Substitutions in a nanobody against a Corynebacterium helix-turn-helix protein

The surface this nanobody covered on its target, a helix-turn-helix domain-containing protein from Corynebacterium, spanned helices, strands and adjoining loops. It was rich in leucine, isoleucine and valine, with some charged side chains among them.

Target sequence: MKGVSNLKLVDHAEPIAVKSSVAASLIGIAPQTLNNWRVQGKGPKYASVGANLVVYRIADIEAWLDEHVVGGEKP

Starting nanobody: QVQLQESGGGLVQAGGSLRLSCAASGSISSILFMGWYRQAPGKEREQVAGIFRRGGTTYADSVKGRFTISRDNDTVYLQMNSLKPEDTAVYYCAAFSYNPDDIYDLEEYWGQGTQVTVSS

Here is the predicted structure of the unmutated complex.
Amino acid sequence: MKGVSNLKLVDHAEPIAVKSSVAASLIGIAPQTLNNWRVQGKGPKYASVGANLVVYRIADIEAWLDEHVVGGEKP
Amino acid sequence: QVQLQESGGGLVQAGGSLRLSCAASGSISSILFMGWYRQAPGKEREQVAGIFRRGGTTYADSVKGRFTISRDNDTVYLQMNSLKPEDTAVYYCAAFSYNPDDIYDLEEYWGQGTQVTVSS
Repeated sequence: MKGVSNLKLVDHAEPIAVKSSVAASLIGIAPQTLNNWRVQGKGPKYASVGANLVVYRIADIEAWLDEHVVGGEKP
Repeated sequence: QVQLQESGGGLVQAGGSLRLSCAASGSISSILFMGWYRQAPGKEREQVAGIFRRGGTTYADSVKGRFTISRDNDTVYLQMNSLKPEDTAVYYCAAFSYNPDDIYDLEEYWGQGTQVTVSS
């Protein structure tokens, strides 16, 4: 079953993550607001990459948004 | 590499409804997020609503309960109900796609905008 190496399981095995400024844009808030949330222990889960880079997995942003849906009765 | 075509804007009386559409073409398999943004005269552009590839949604506080974003294949819709004069703006569709050259950043693509005018 080696014939699928060109797919590399990108969508399942290697979840896409984005830097903090991009995550803030996707959520619709200012980057500094998201920085403040990290200090306050709020917002989506994140990870540190090296000393200076914070990243957010797209799946964790979505999960966090699902918890904060207001009036979320959708068809 | 991603092209966005907006439609559905126009003039409507307060309390009315409009439905915006944004059709994506090109390298659409790389799109992770699509959204609607608006810019009123003299104001900065703001996010109205967005939808992730897997279906998660986000909304500005000012439109929650009135606007609904949805997706059907490569087309994203914004249903706008109970419109108010303060919703008057140019509405832009945007797509954010995976960038293999900078894996923690996204490539942004923007439509040309469609005018929504809500008269009192």

Numbering is sequential along each chain and follows no antibody scheme. At the start, the binder's CDR2 lay against the target helix bearing Glu62 and Leu65, while CDR3 ran along the target strand from Ala17 to Lys19. All three CDRs met at target Leu26. Every structure and outcome here was predicted by computer, and none was checked in an experiment. Each design carried substitutions in the binder and was compared with the template, meaning the best design up to that point.

1. Phenylalanine 52 to isoleucine, with tyrosine 104 to phenylalanine, was predicted to destabilize the complex severely. In CDR2, Phe52 had rested against target Leu26, Ile58, Ile61, Glu62 and Leu65, while Tyr104 in CDR3 had covered target Ala17, Val18, Leu53 and Val55. The variant could not be placed reliably, and the effects of losing the ring and the hydroxyl could not be separated.

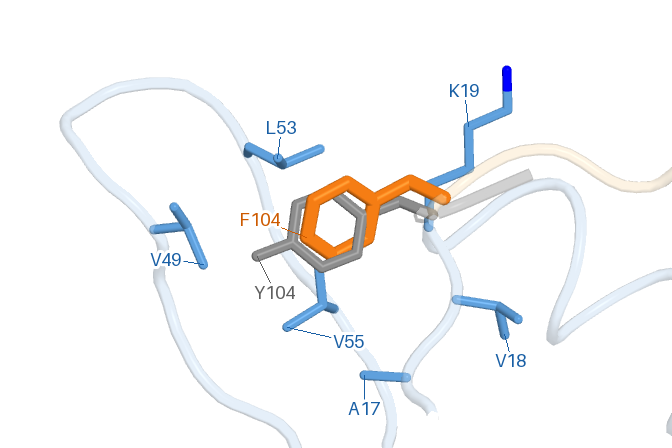
Tyrosine 104 to phenylalanine, overlaid on the template's pose near target Ala17, Val18, Leu53 and Val55, with the old side chain gray, the new one orange and target residues blue. Throughout, dashed lines are the polar contacts of just the one model drawn; the description keeps to bonds found in a majority of the models.

2. Arginine 54 to glutamine, in CDR2, gave a poorer predicted binder. The arginine had only grazed target Ala59 and Glu62, whereas the glutamine formed a hydrogen bond to target Glu14. That apparent gain did not explain the decline, and the arginine stayed.

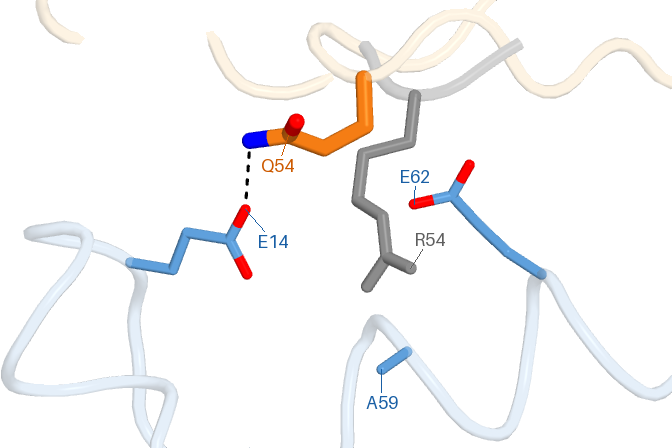
Arginine 54 to glutamine, with target Glu14, Ala59 and Glu62.

3. Changing phenylalanine 33 to valine and leucine 106 to tryptophan was expected to reduce affinity sharply. Phe33 in CDR1 and Leu106 in CDR3 had both touched target Leu26, with Leu106 also reaching target Val18 and Val22. No dependable binding geometry emerged. Shrinking one side chain while enlarging the other may have spoiled their fit around that leucine.

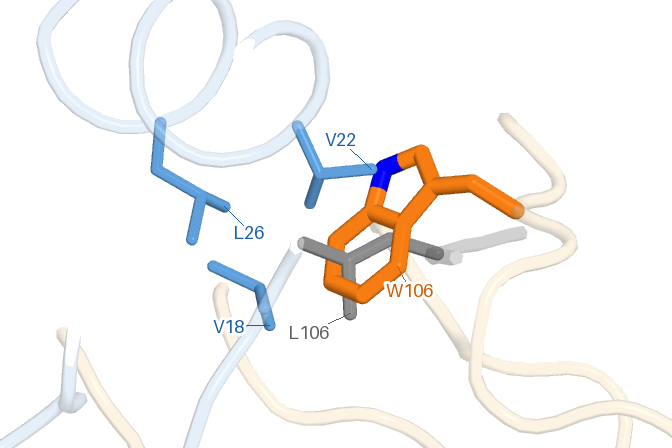
Leucine 106 to tryptophan, beside target Val18, Val22 and Leu26.

4. A design combining phenylalanine 52 to aspartate, arginine 54 to asparagine and aspartate 105 to alanine was a far poorer predicted binder. Its position on the target was uncertain. It put a carboxylate where a ring had met mostly nonpolar side chains and target Glu62, and it removed the CDR3 salt bridge to target Lys19. Either could have been costly.

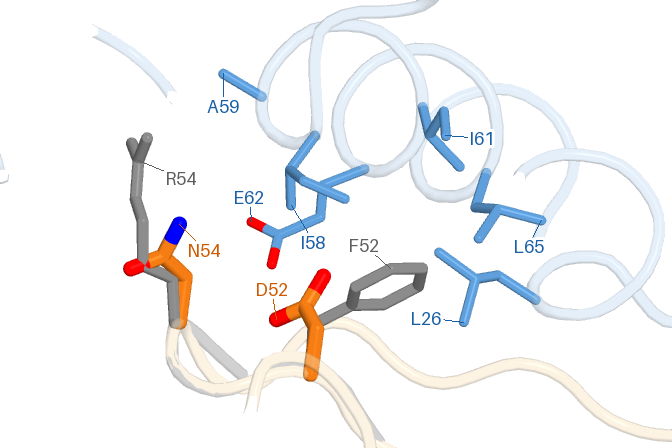
Phenylalanine 52 to aspartate and arginine 54 to asparagine, overlaid on the template's pose near target Leu26, Ile58, Glu62 and Leu65.

5. Together, phenylalanine 33 to glutamate, arginine 54 to tyrosine and tyrosine 104 to valine were predicted to diminish binding greatly. The model gave no trustworthy new contacts. Judging from the old ones, a charge beside target Leu26 and a shorter side chain over target Leu53 and Val55 were both plausible liabilities.

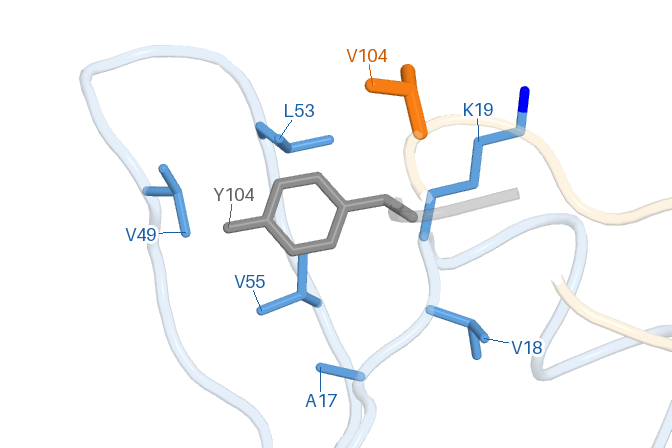
Tyrosine 104 to valine, overlaid on the template's pose near target Val18, Leu53 and Val55.

6. Tyrosine 104 to tryptophan, paired with leucine 106 to phenylalanine, was predicted to destabilize the complex. Both original CDR3 residues had contacted target Val18, and both replacements were bulkier. Crowding was a possible cause, although the variant's placement was too uncertain to show it.

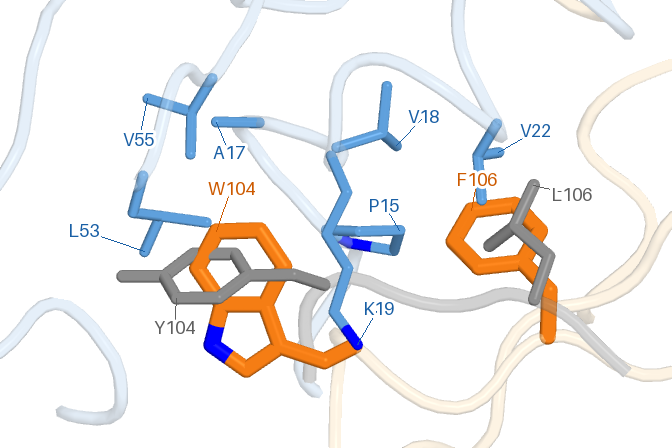
Tyrosine 104 to tryptophan and leucine 106 to phenylalanine, with target Val18, Val22, Leu53 and Val55.

7. With phenylalanine 33 to leucine, threonine 58 to lysine and tyrosine 104 to leucine, the nanobody became a much poorer predicted binder. Thr58 in CDR2 had hydrogen-bonded to the backbone of target Ile27 and touched target Leu65, a setting that might not suit a long, charged lysine. Two aromatic rings disappeared as well, and no reliable complex was obtained. The starting nanobody remained the template.

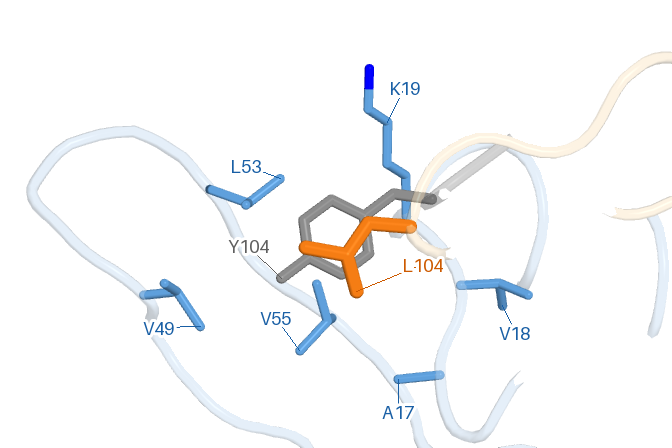
Tyrosine 104 to leucine, facing target Ala17, Val18, Leu53 and Val55.

8. Three CDR3 substitutions, phenylalanine 96 to histidine, tyrosine 98 to proline and isoleucine 103 to glutamate, were predicted to boost binding. His96 kept the contact with target Leu26, Pro98 gave up the one with target Ile16, and Glu103 only brushed target Ala17, as isoleucine had. The binder's framework Gln47 gained a hydrogen bond to the backbone of target Gly28. Proline may have stiffened the loop, but no substitution could be credited alone. All three entered the template.

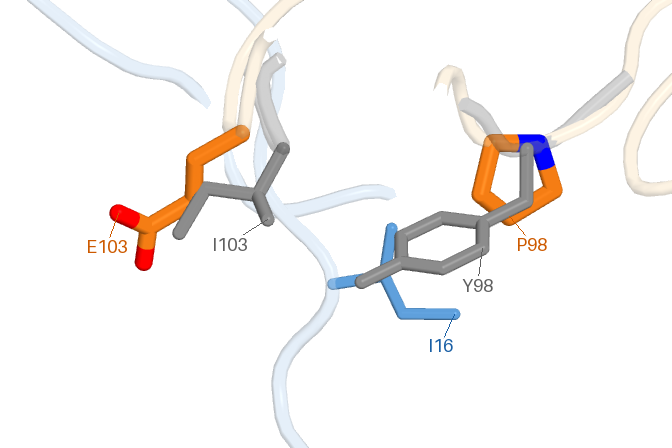
Isoleucine 103 to glutamate and tyrosine 98 to proline, with target Ile16.

9. Leucine 32 to isoleucine, phenylalanine 52 to leucine and tyrosine 59 to aspartate were jointly expected to reduce affinity. Binder residue 32, in CDR1, switched from target Ile16 to target Ile58, and Leu52 retained only target Glu62 from the phenylalanine's broad footprint. Binder Gln47 lost its hydrogen bond to the backbone of target Leu26, while position 59 made no lasting contact in either form. The pattern suggested that the nanobody had shifted.

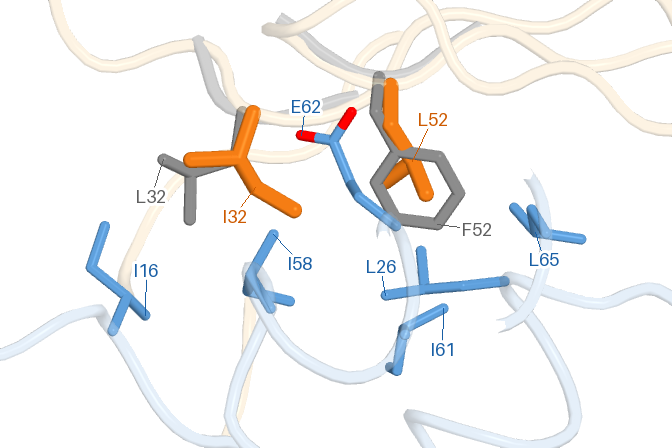
Phenylalanine 52 to leucine and leucine 32 to isoleucine, with target Ile16, Leu26, Ile58 and Glu62.

10. On its own, tyrosine 104 to threonine was predicted to diminish binding. Threonine preserved the backbone-to-backbone hydrogen bond with target Lys19 and still touched that residue and target Val18, but no longer reached target Ala17, Leu53 or Val55. The bond from binder Gln47 to target Gly28 also went. Backbone pairing apparently could not make up for the ring's coverage of the strands.

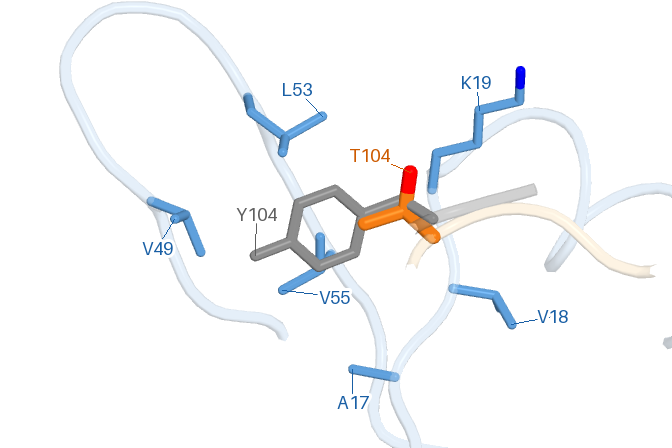
Tyrosine 104 to threonine, with target Ala17, Val18, Lys19, Leu53 and Val55.

11. The single substitution of phenylalanine 52 to histidine produced a far poorer predicted binder, with no well-defined position on the target. Histidine kept a flat ring, but a smaller and more polar one. The patch formed by target Leu26, Ile58, Ile61 and Leu65 probably needed phenylalanine's size and nonpolar face.

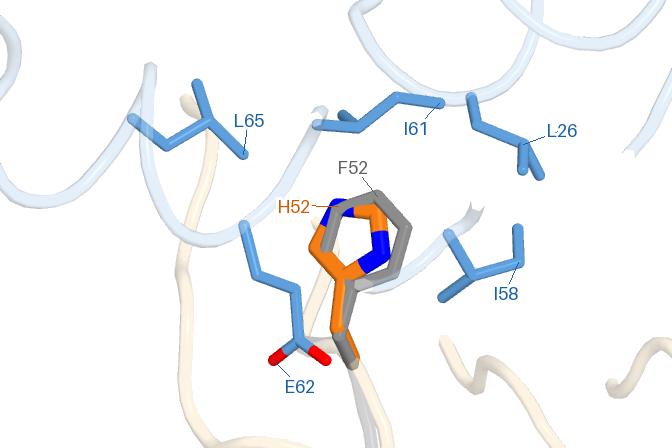
Phenylalanine 52 to histidine, overlaid on the template's pose among target Leu26, Ile58, Ile61, Glu62 and Leu65.

12. Combining phenylalanine 33 to glycine, arginine 54 to lysine and aspartate 105 to glycine was predicted to destabilize the complex greatly. In the template, Arg54 had bonded to target Glu62 through its backbone, which lysine could in principle also do. The glycines, however, removed the side chains that met target Leu26 and Lys19, and may have loosened their loops. The new contacts could not be established.

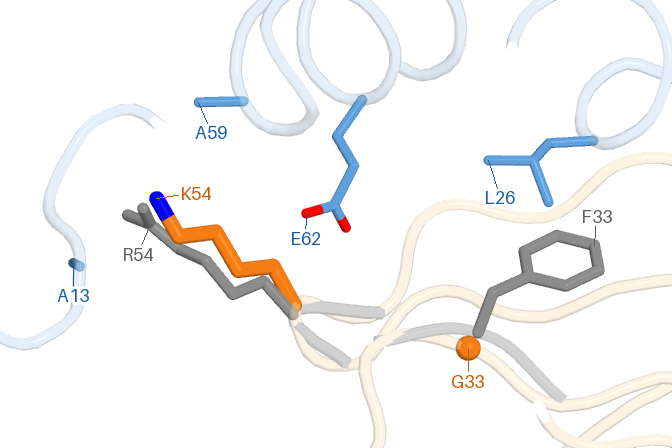
Arginine 54 to lysine and phenylalanine 33 to glycine, overlaid on the template's pose near target Leu26, Ala59 and Glu62.

13. Glycine 56 to alanine, in CDR2, was expected to enhance affinity. Glycine had offered a backbone hydrogen bond to target Glu62, whereas alanine nestled against target Glu62 and Leu65. The added methyl group seemingly filled space along the helix, outweighing the loss of that bond, of binder Gln47's bond to target Gly28 and of binder Thr58's packing against target Ile27. This design became the template.

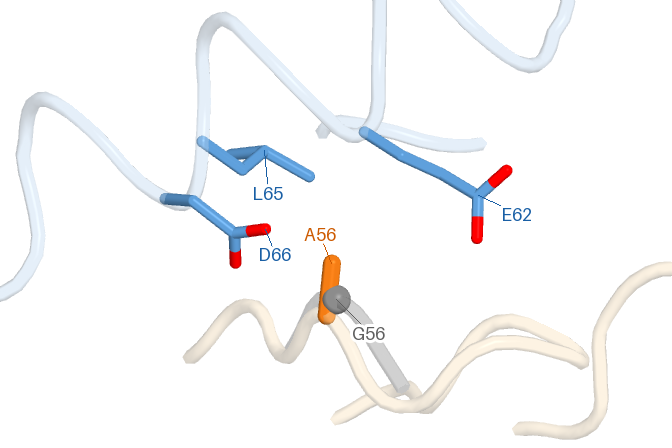
Glycine 56 to alanine, beside target Glu62, Leu65 and Asp66.

14. Threonine 58 to valine, together with tyrosine 59 to histidine, was predicted to stabilize the complex. Valine traded threonine's hydrogen bond to the backbone of target Ile27 for nonpolar contact with target Ile27 and Leu65. The backbones of binder Gly55 and Ala56 gained bonds to target Glu62, and binder Gln47 regained its bond to target Gly28. His59 had no persistent target contact, making valine the likelier contributor, though this was not isolated. Both were carried forward.

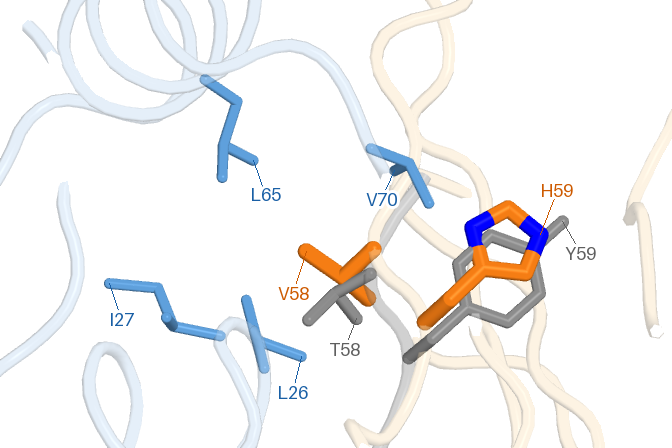
Threonine 58 to valine and tyrosine 59 to histidine, with target Leu26, Ile27, Leu65 and Val70.

15. Changing arginine 54 to phenylalanine left predicted binding about the same. Both residues lay against target Glu62 and bonded to it through their backbone, which suggested that the positive charge mattered little. Elsewhere, binder Asp105 gained packing against target Lys19, while binder Phe52 lost touch with target Ile58 and binder Gln47 lost its bond to target Gly28. The template kept its arginine.

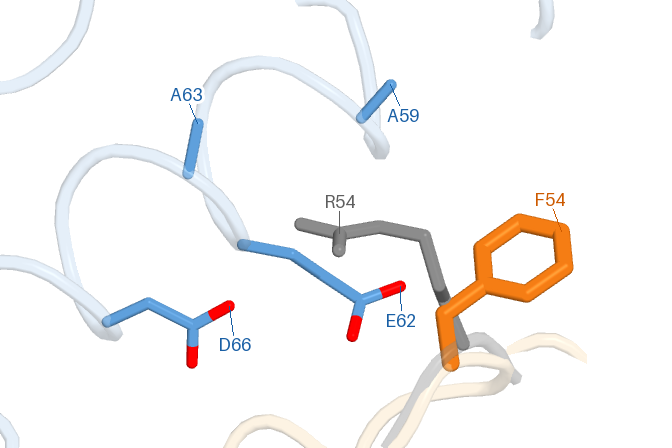
Arginine 54 to phenylalanine, near target Ala59, Glu62, Ala63 and Asp66.

16. Glutamate 107 to lysine and glutamate 108 to proline made no appreciable difference to expected affinity. Neither CDR3 position engaged the target consistently before or after, which probably explained why a charge reversal and a proline were tolerated. The bond from binder Gln47 to target Gly28 dropped out, and the substitutions were not adopted.

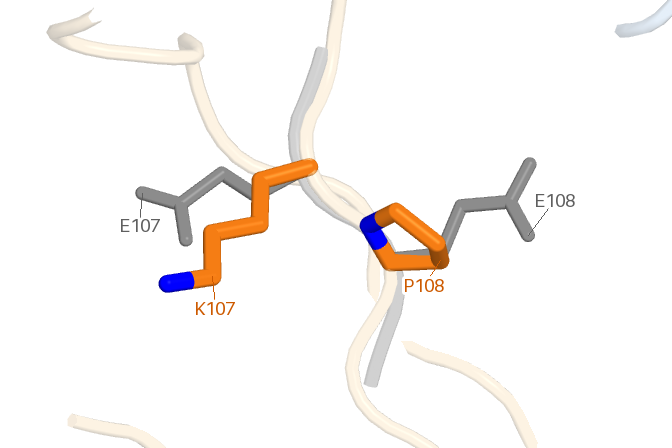
Glutamate 107 to lysine and glutamate 108 to proline, with no target residue close enough to draw.

17. The pairing of phenylalanine 33 to tryptophan with threonine 57 to isoleucine was predicted to diminish binding. Trp33 still covered target Leu26 and added a hydrogen bond to its backbone, but binder Gln47 exchanged its own bond there for one to the backbone of target Ser25. Ile57 lost threonine's faint contact with target Leu65, and binder Gly55 and Ala56 lost their bonds to target Glu62. Either substitution might have displaced CDR2.

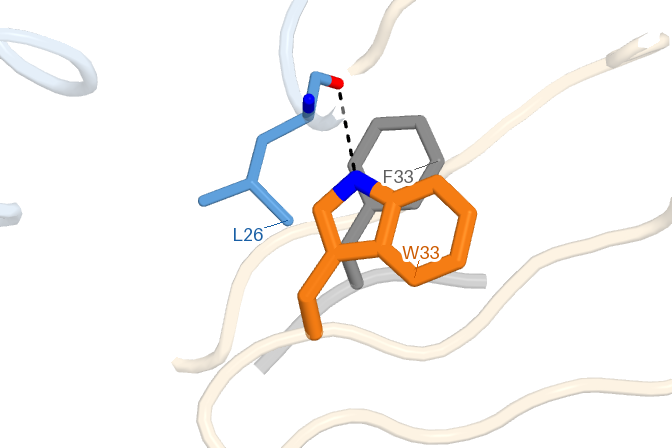
Phenylalanine 33 to tryptophan, beside target Leu26.

18. Glycine 55 to aspartate gave a predicted binder on a par with the template. Asp55 had no stable target contact, and binder positions 55 and 56 both lost their backbone bonds to target Glu62, while binder Gln47 gained one to the backbone of target Ser25. Those CDR2 bonds therefore appeared dispensable or replaceable. The template was unchanged.

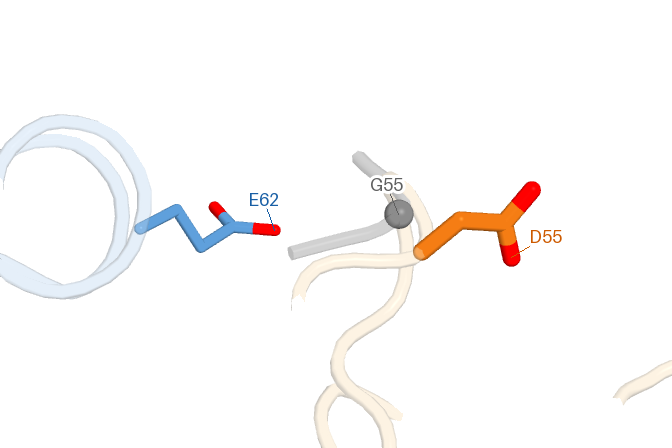
Glycine 55 to aspartate, near target Glu62.

The best overall was design 14, a far better predicted binder than the starting nanobody, with a confidently modelled interface. It carried Ala56, Val58 and His59 in CDR2, and His96, Pro98 and Glu103 in CDR3.

Final nanobody: QVQLQESGGGLVQAGGSLRLSCAASGSISSILFMGWYRQAPGKEREQVAGIFRRGATVHADSVKGRFTISRDNDTVYLQMNSLKPEDTAVYYCAAHSPNPDDEYDLEEYWGQGTQVTVSS

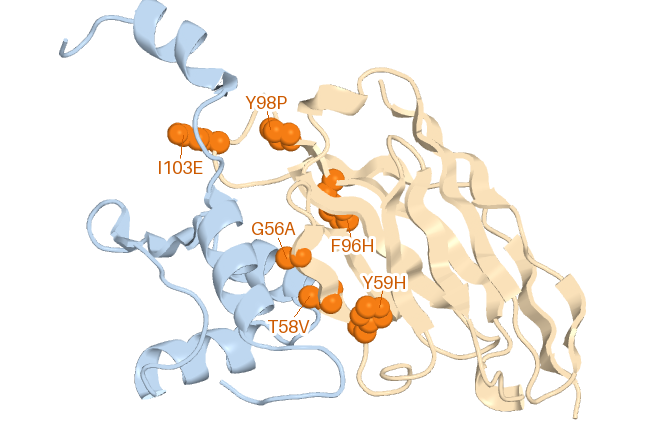
The whole final complex, with the target pale blue, the binder pale orange and the side chains that differ from the start as orange spheres.

The predictions favored a binder with two aromatic anchors: Phe52 on the nonpolar patch around target Leu26, Ile61 and Leu65, and Tyr104 across the strands bearing target Val18, Leu53 and Val55. Near target Leu65 they favored small nonpolar side chains, namely alanine at binder position 56 and, with less direct support, valine at 58. They also supported keeping binder Phe33 and Leu106 around target Leu26, and binder Asp105 opposite target Lys19, although these were only ever changed alongside other positions.

Binder positions 55, 107 and 108 tolerated the substitutions tried, and 54 accepted phenylalanine but not glutamine. The changes to avoid, according to the predictions, were smaller or more polar replacements for either anchor and, more tentatively, extra bulk at binder positions 33 and 106. A new hydrogen bond was an unreliable guide to predicted affinity on this surface, where well-fitted nonpolar contact appeared to matter more.